# Tuning an antibody Fv against a PLP-dependent transferase

The target is a PLP-dependent transferase from Coriobacteriales, possibly one domain of it: MTVSNDNNLGPLLPAGGGGPSLSALAALRRETDVAVWRRVSDVAQTCAKYLTCHPAVLAVRYPGLTTDASYQEASCTLEGGFGPLVDVCLARDGSWMRYDARHAIGDAREEVLRLERALGTL

The starting Fv, numbered sequentially along its heavy (H:) and light (L:) chains, is: VH: QVQLVQSGAEVKKPGASVKVSCKAFGYTSRRDAFHWVRQAPGQGLEWVGWIYLRYGKTKYAQKFQGRVTMTRDTSISTAYMELSRLRSDDTAVYYCARGITPTPLSSKLVWGQGTMVTVSS VL: DIQMTQSPSSVSASVGDRVTIACRASQDTFGLLNWYQQRPGKAPQLLIYAASSLASGVPSRFSGSGSGTDFTLTINSLQPEDFATYYCQQNWPFSLTFGGGTKLEIK

All structures and binding effects here are computed predictions, not laboratory measurements.

## Trial 1: H:Y52V, H:K59Y, L:F30R

Problem: What happens when CDR-H2 and CDR-L1 each give up a ring while H:Lys59 becomes aromatic?

Solution: Predicted affinity decreases, so the starting design remains the reference. H:Tyr52 originally rests on target Pro55, and L:Phe30 on target Thr46 and Arg109. The variant cannot be placed reliably, leaving its contacts unknown.

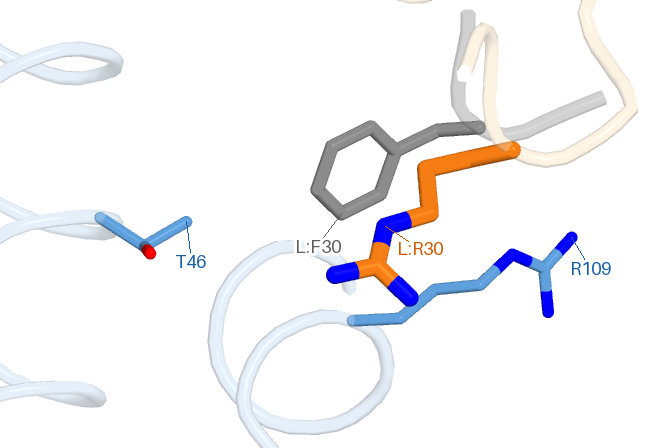
L:F30R overlaid on the earlier pose, with the old side chain gray, the new one orange, and target Thr46 and Arg109 blue. The close-ups each come from a single predicted structure, whose polar contacts are dashed; some don't hold up in repeat predictions, and the text doesn't count them.

## Trial 2: H:P102A, L:F30L, L:L32F

Problem: Does it help to move the CDR-L1 phenylalanine two positions along and remove a CDR-H3 proline?

Solution: The variant outperforms in silico and becomes the reference. L:Phe32 lies against target Arg109 and Leu113, whereas leucine made no steady contact. L:Leu30 trades packing for a backbone hydrogen bond to that arginine, and H:Ala102 stays peripheral. The relocated ring plausibly covers the helix better, though no change is isolated.

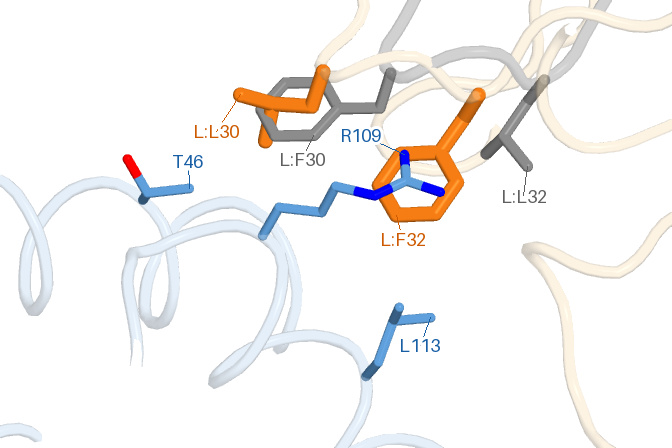
L:F30L and L:L32F beside target Thr46, Arg109 and Leu113.

## Trial 3: H:R54K, H:K57R, L:F32L

Problem: What if two CDR-H2 basic residues swap identities and L:Phe32 reverts to leucine?

Solution: This is expected to reduce affinity. Both basic residues still hydrogen-bond to the target backbone, but L:Leu32 only grazes target Arg109 and Leu113. Losing the ring's broad surface is a likely cost.

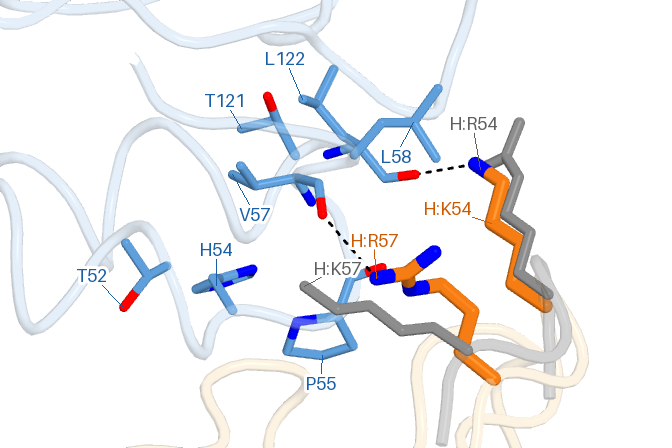
H:K57R and H:R54K near target Pro55, Val57 and Leu122.

## Trial 4: H:K57R, H:A102E, H:T103R

Problem: How does H:Arg57 fare alongside two new CDR-H3 charges?

Solution: Predicted affinity holds about level, and the reference stays. H:Glu102 gains packing on target Gly120, while H:Arg103 loses threonine's contact with target Glu116 and approaches the like-charged Arg117. Gains and penalties may cancel.

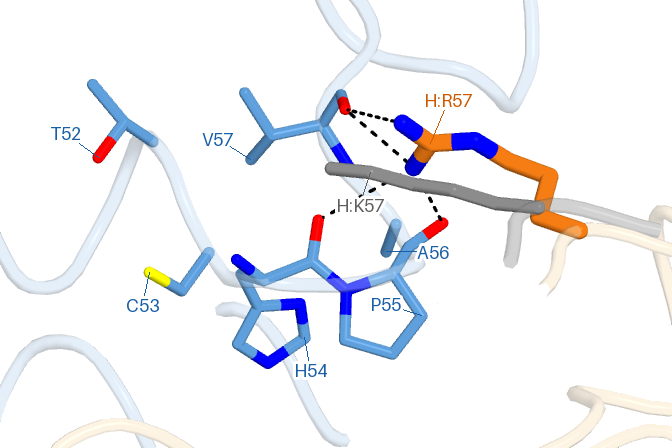
H:K57R beside target Thr52 through Val57.

## Trial 5: H:W50I, L:F32V, L:P93E

Problem: What follows from replacing two rings with branched side chains and adding a CDR-L3 acid?

Solution: Predicted affinity decreases sharply. In the reference, H:Trp50 meets target Pro55, L:Phe32 covers target Arg109 and Leu113, and L:Pro93 touches target Lys49 and Cys53. No reliable pose emerges for the variant, perhaps because three packing sites change together.

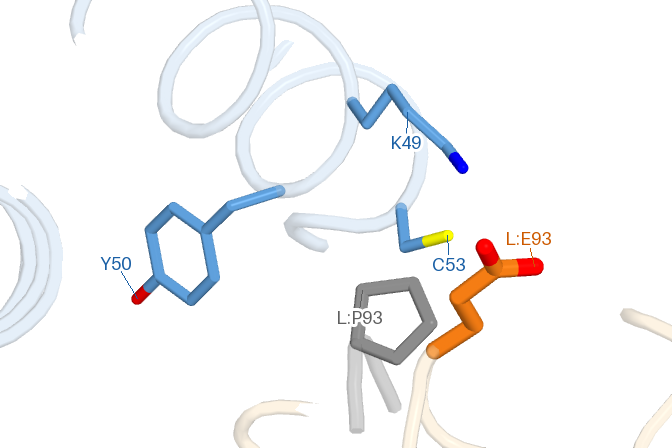
L:P93E with target Lys49, Tyr50 and Cys53.

## Trial 6: H:R31Y, H:Y52P, H:S106F

Problem: How does the Fv respond to aromatics in CDR-H1 and CDR-H3, plus proline in CDR-H2?

Solution: It underperforms in silico. H:Tyr31 reaches target Pro55 and Ala56, and H:Phe106 meets target Val112, Leu113 and Glu116. However, the pose shifts, H:Pro52 loses tyrosine's contacts, and H:Arg54 loses its bond to target Leu122. The added packing apparently cannot compensate.

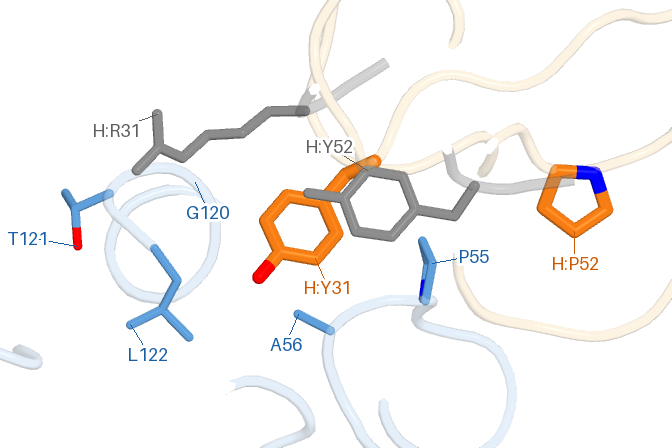
H:R31Y and H:Y52P near target Pro55, Ala56 and Leu122.

## Trial 7: H:K57Y, L:P93N, L:F94P

Problem: What does tyrosine at H:57 do when CDR-L3 also takes asparagine and a relocated proline?

Solution: The combination is expected to reduce affinity greatly. H:Tyr57 contacts target Leu58 and Ala91 but forfeits lysine's hydrogen bonds to the target backbone at Thr52, His54 and Val57. Those carbonyls probably prefer a flexible, positive donor. Meanwhile, L:Asn93 and L:Pro94 touch only target Cys53.

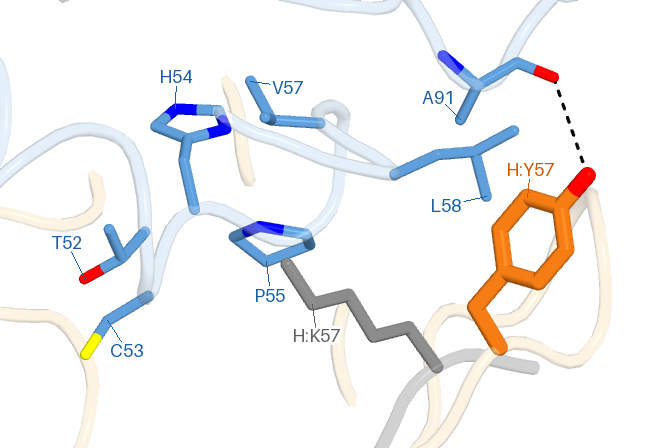
H:K57Y among target Thr52, His54, Val57, Leu58 and Ala91.

## Trial 8: H:R31Y, H:Y52S, L:P93Q

Problem: What if H:Tyr31 comes with serine in CDR-H2 and glutamine in CDR-L3?

Solution: The variant roughly matches the reference in silico and is not kept. H:Tyr31 makes no steady contact, H:Ser52 merely brushes target Pro55, and L:Gln93 retains target Cys53. New packing of L:Phe94 on target Tyr50 and His54 may offset the losses.

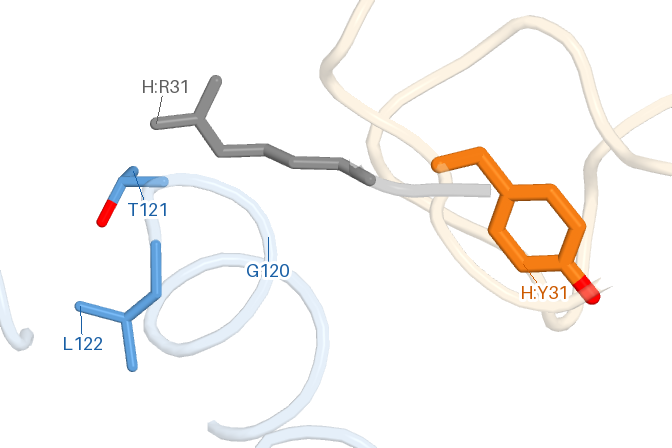
H:R31Y with target Gly120, Thr121 and Leu122.

## Trial 9: H:R31D

Problem: Does reversing this CDR-H1 charge matter?

Solution: Predicted affinity decreases. Arginine hydrogen-bonds to the backbone of target Thr121, whereas aspartate only skims neighboring Leu122, and H:Arg54 loses its bond there. Since trial 8 tolerates a disengaged tyrosine, negative charge near the target's C-terminus may matter more than the missing arginine.

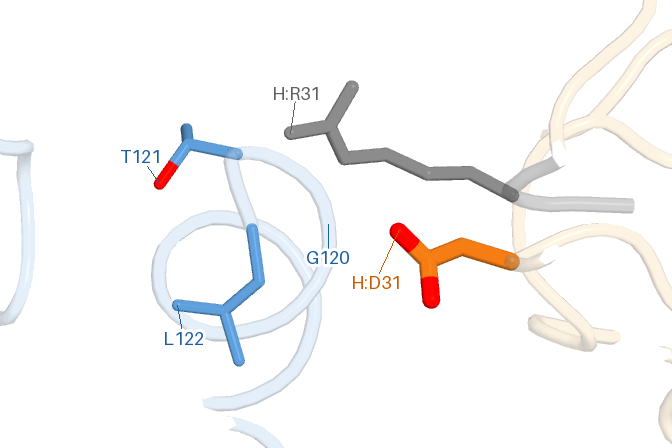
H:R31D beside target Gly120, Thr121 and Leu122.

## Trial 10: H:K57R

Problem: What does this CDR-H2 change do alone?

Solution: Predicted affinity is essentially unchanged, so lysine stays. Arginine bonds to the target backbone at Pro55 and Val57 instead of Thr52, His54 and Val57. Either positive donor seems to suit this loop.

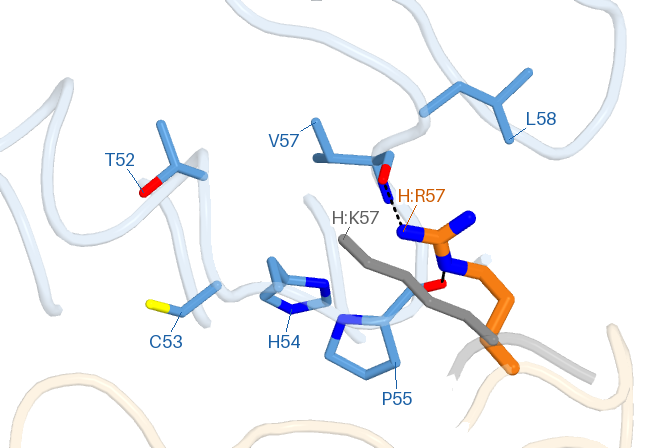
H:K57R facing target Thr52, His54, Pro55 and Val57.

## Trial 11: H:A33L, H:R54K, L:P93L

Problem: How do leucines in CDR-H1 and CDR-L3 fare together with lysine at H:54?

Solution: They are expected to enhance affinity, and all three changes enter the reference. H:Leu33 reaches target Pro55, which alanine did not. L:Leu93 adds target Tyr50 to its contacts with Lys49 and Cys53, while H:Lys54 preserves the bond to target Leu122. Fuller hydrophobic packing is a plausible shared explanation.

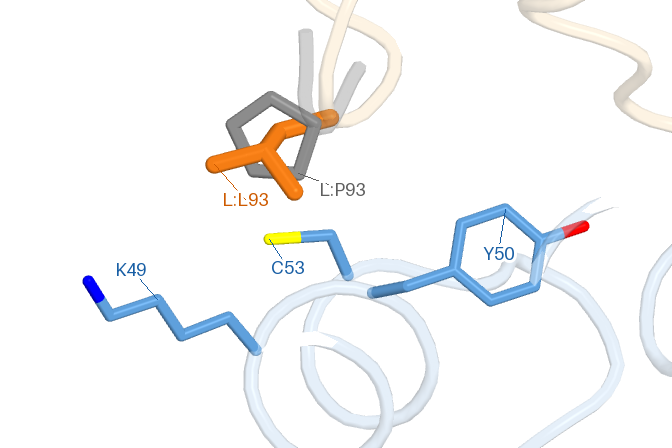
L:P93L against target Lys49, Tyr50 and Cys53.

## Trial 12: H:K57W, H:P104K, L:W92G

Problem: What results from tryptophan in CDR-H2, lysine in CDR-H3 and glycine in CDR-L3?

Solution: The variant underperforms badly in silico and has no dependable pose. The changes remove H:Lys57's hydrogen-bonding amine, H:Pro104's ring against target Glu116, and L:Trp92's cover over target Thr46, Tyr50 and Val112. Any of these could contribute.

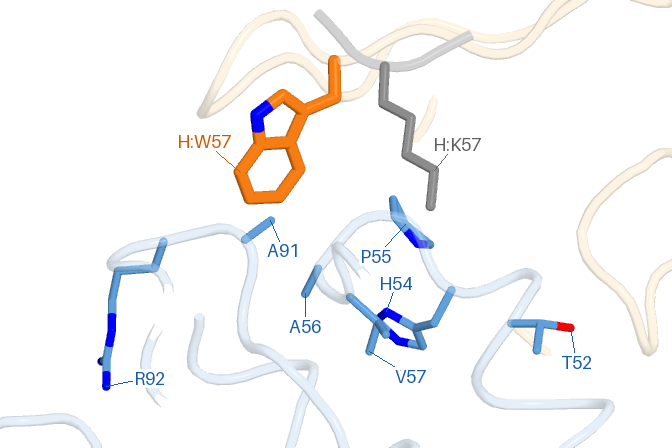
H:K57W with target His54, Pro55 and Val57.

## Trial 13: H:K54F, H:Y55F, L:W92H

Problem: What about two phenylalanines in CDR-H2 and histidine in CDR-L3?

Solution: Predicted affinity decreases. Neither phenylalanine side chain can donate a hydrogen bond, so both positions lose their links to the backbone of target Leu122. The smaller L:His92 also makes no steady contact. The polar and packing losses cannot be separated.

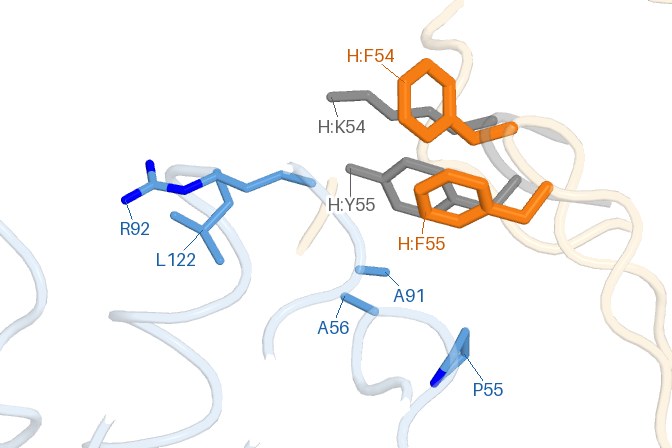
H:Y55F and H:K54F near target Ala56, Ala91, Arg92 and Leu122.

## Trial 14: L:F94Y

Problem: What does one added hydroxyl do in CDR-L3?

Solution: Predicted affinity increases, making this the reference. L:Tyr94 keeps target His54 and Pro55, gives up Tyr50 and Cys53, and both packs against and hydrogen-bonds to target Glu116. Pairing the hydroxyl with that carboxylate likely explains the gain.

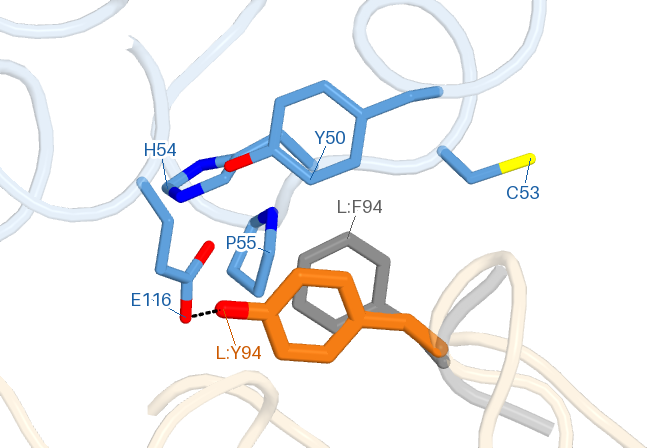
L:F94Y among target Tyr50, Cys53, His54, Pro55 and Glu116.

## Trial 15: L:G31Q, L:F32D, L:L93E

Problem: How do a glutamine and two acids perform in the light-chain loops?

Solution: They are expected to reduce affinity substantially. L:Asp32 forms a salt bridge with target Arg109 but loses the ring's packing. L:Gln31 bonds to target Tyr50 in place of glycine's bond to Arg109, and L:Glu93 retains only target Cys53. The new polar contacts apparently cannot replace hydrophobic cover.

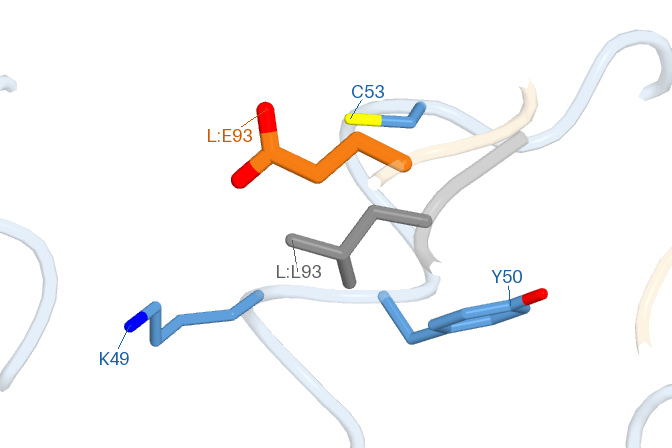
L:L93E beside target Lys49, Tyr50 and Cys53.

## What this target wants

The best design carries H:A33L, H:R54K, H:P102A, L:F30L, L:L32F, L:P93L and L:F94Y, and far outperforms the start in silico: VH: QVQLVQSGAEVKKPGASVKVSCKAFGYTSRRDLFHWVRQAPGQGLEWVGWIYLKYGKTKYAQKFQGRVTMTRDTSISTAYMELSRLRSDDTAVYYCARGITATPLSSKLVWGQGTMVTVSS VL: DIQMTQSPSSVSASVGDRVTIACRASQDTLGFLNWYQQRPGKAPQLLIYAASSLASGVPSRFSGSGSGTDFTLTINSLQPEDFATYYCQQNWLYSLTFGGGTKLEIK

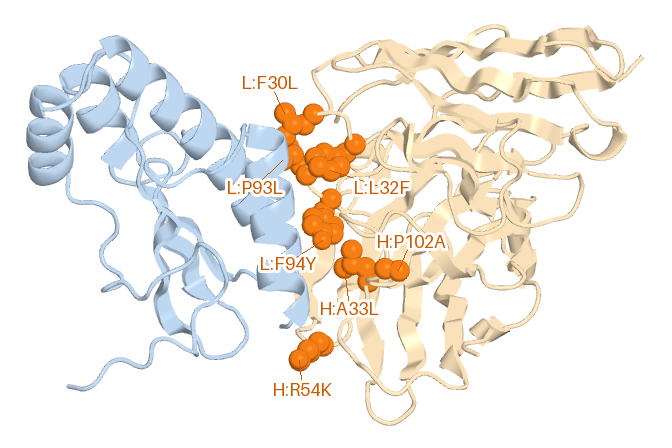
The final complex, with the target pale blue, the binder pale orange and changed side chains as orange spheres.

The predictions favor hydrophobic cover on target Pro55, supplied by H:Leu33, H:Trp50 and H:Tyr52, and on the target helices, supplied by L:Phe32, L:Trp92 and L:Leu93. They also favor well-placed donors: lysine or arginine at H:57 for the target backbone around Val57, a basic H:54 and H:Tyr55 for target Leu122, and L:Tyr94 for target Glu116. Only that tyrosine's benefit is isolated.

The predictions disfavor aspartate at H:31 and, judging from combined changes, aromatics at H:57, glutamate at L:93, and smaller side chains at L:32 or L:92.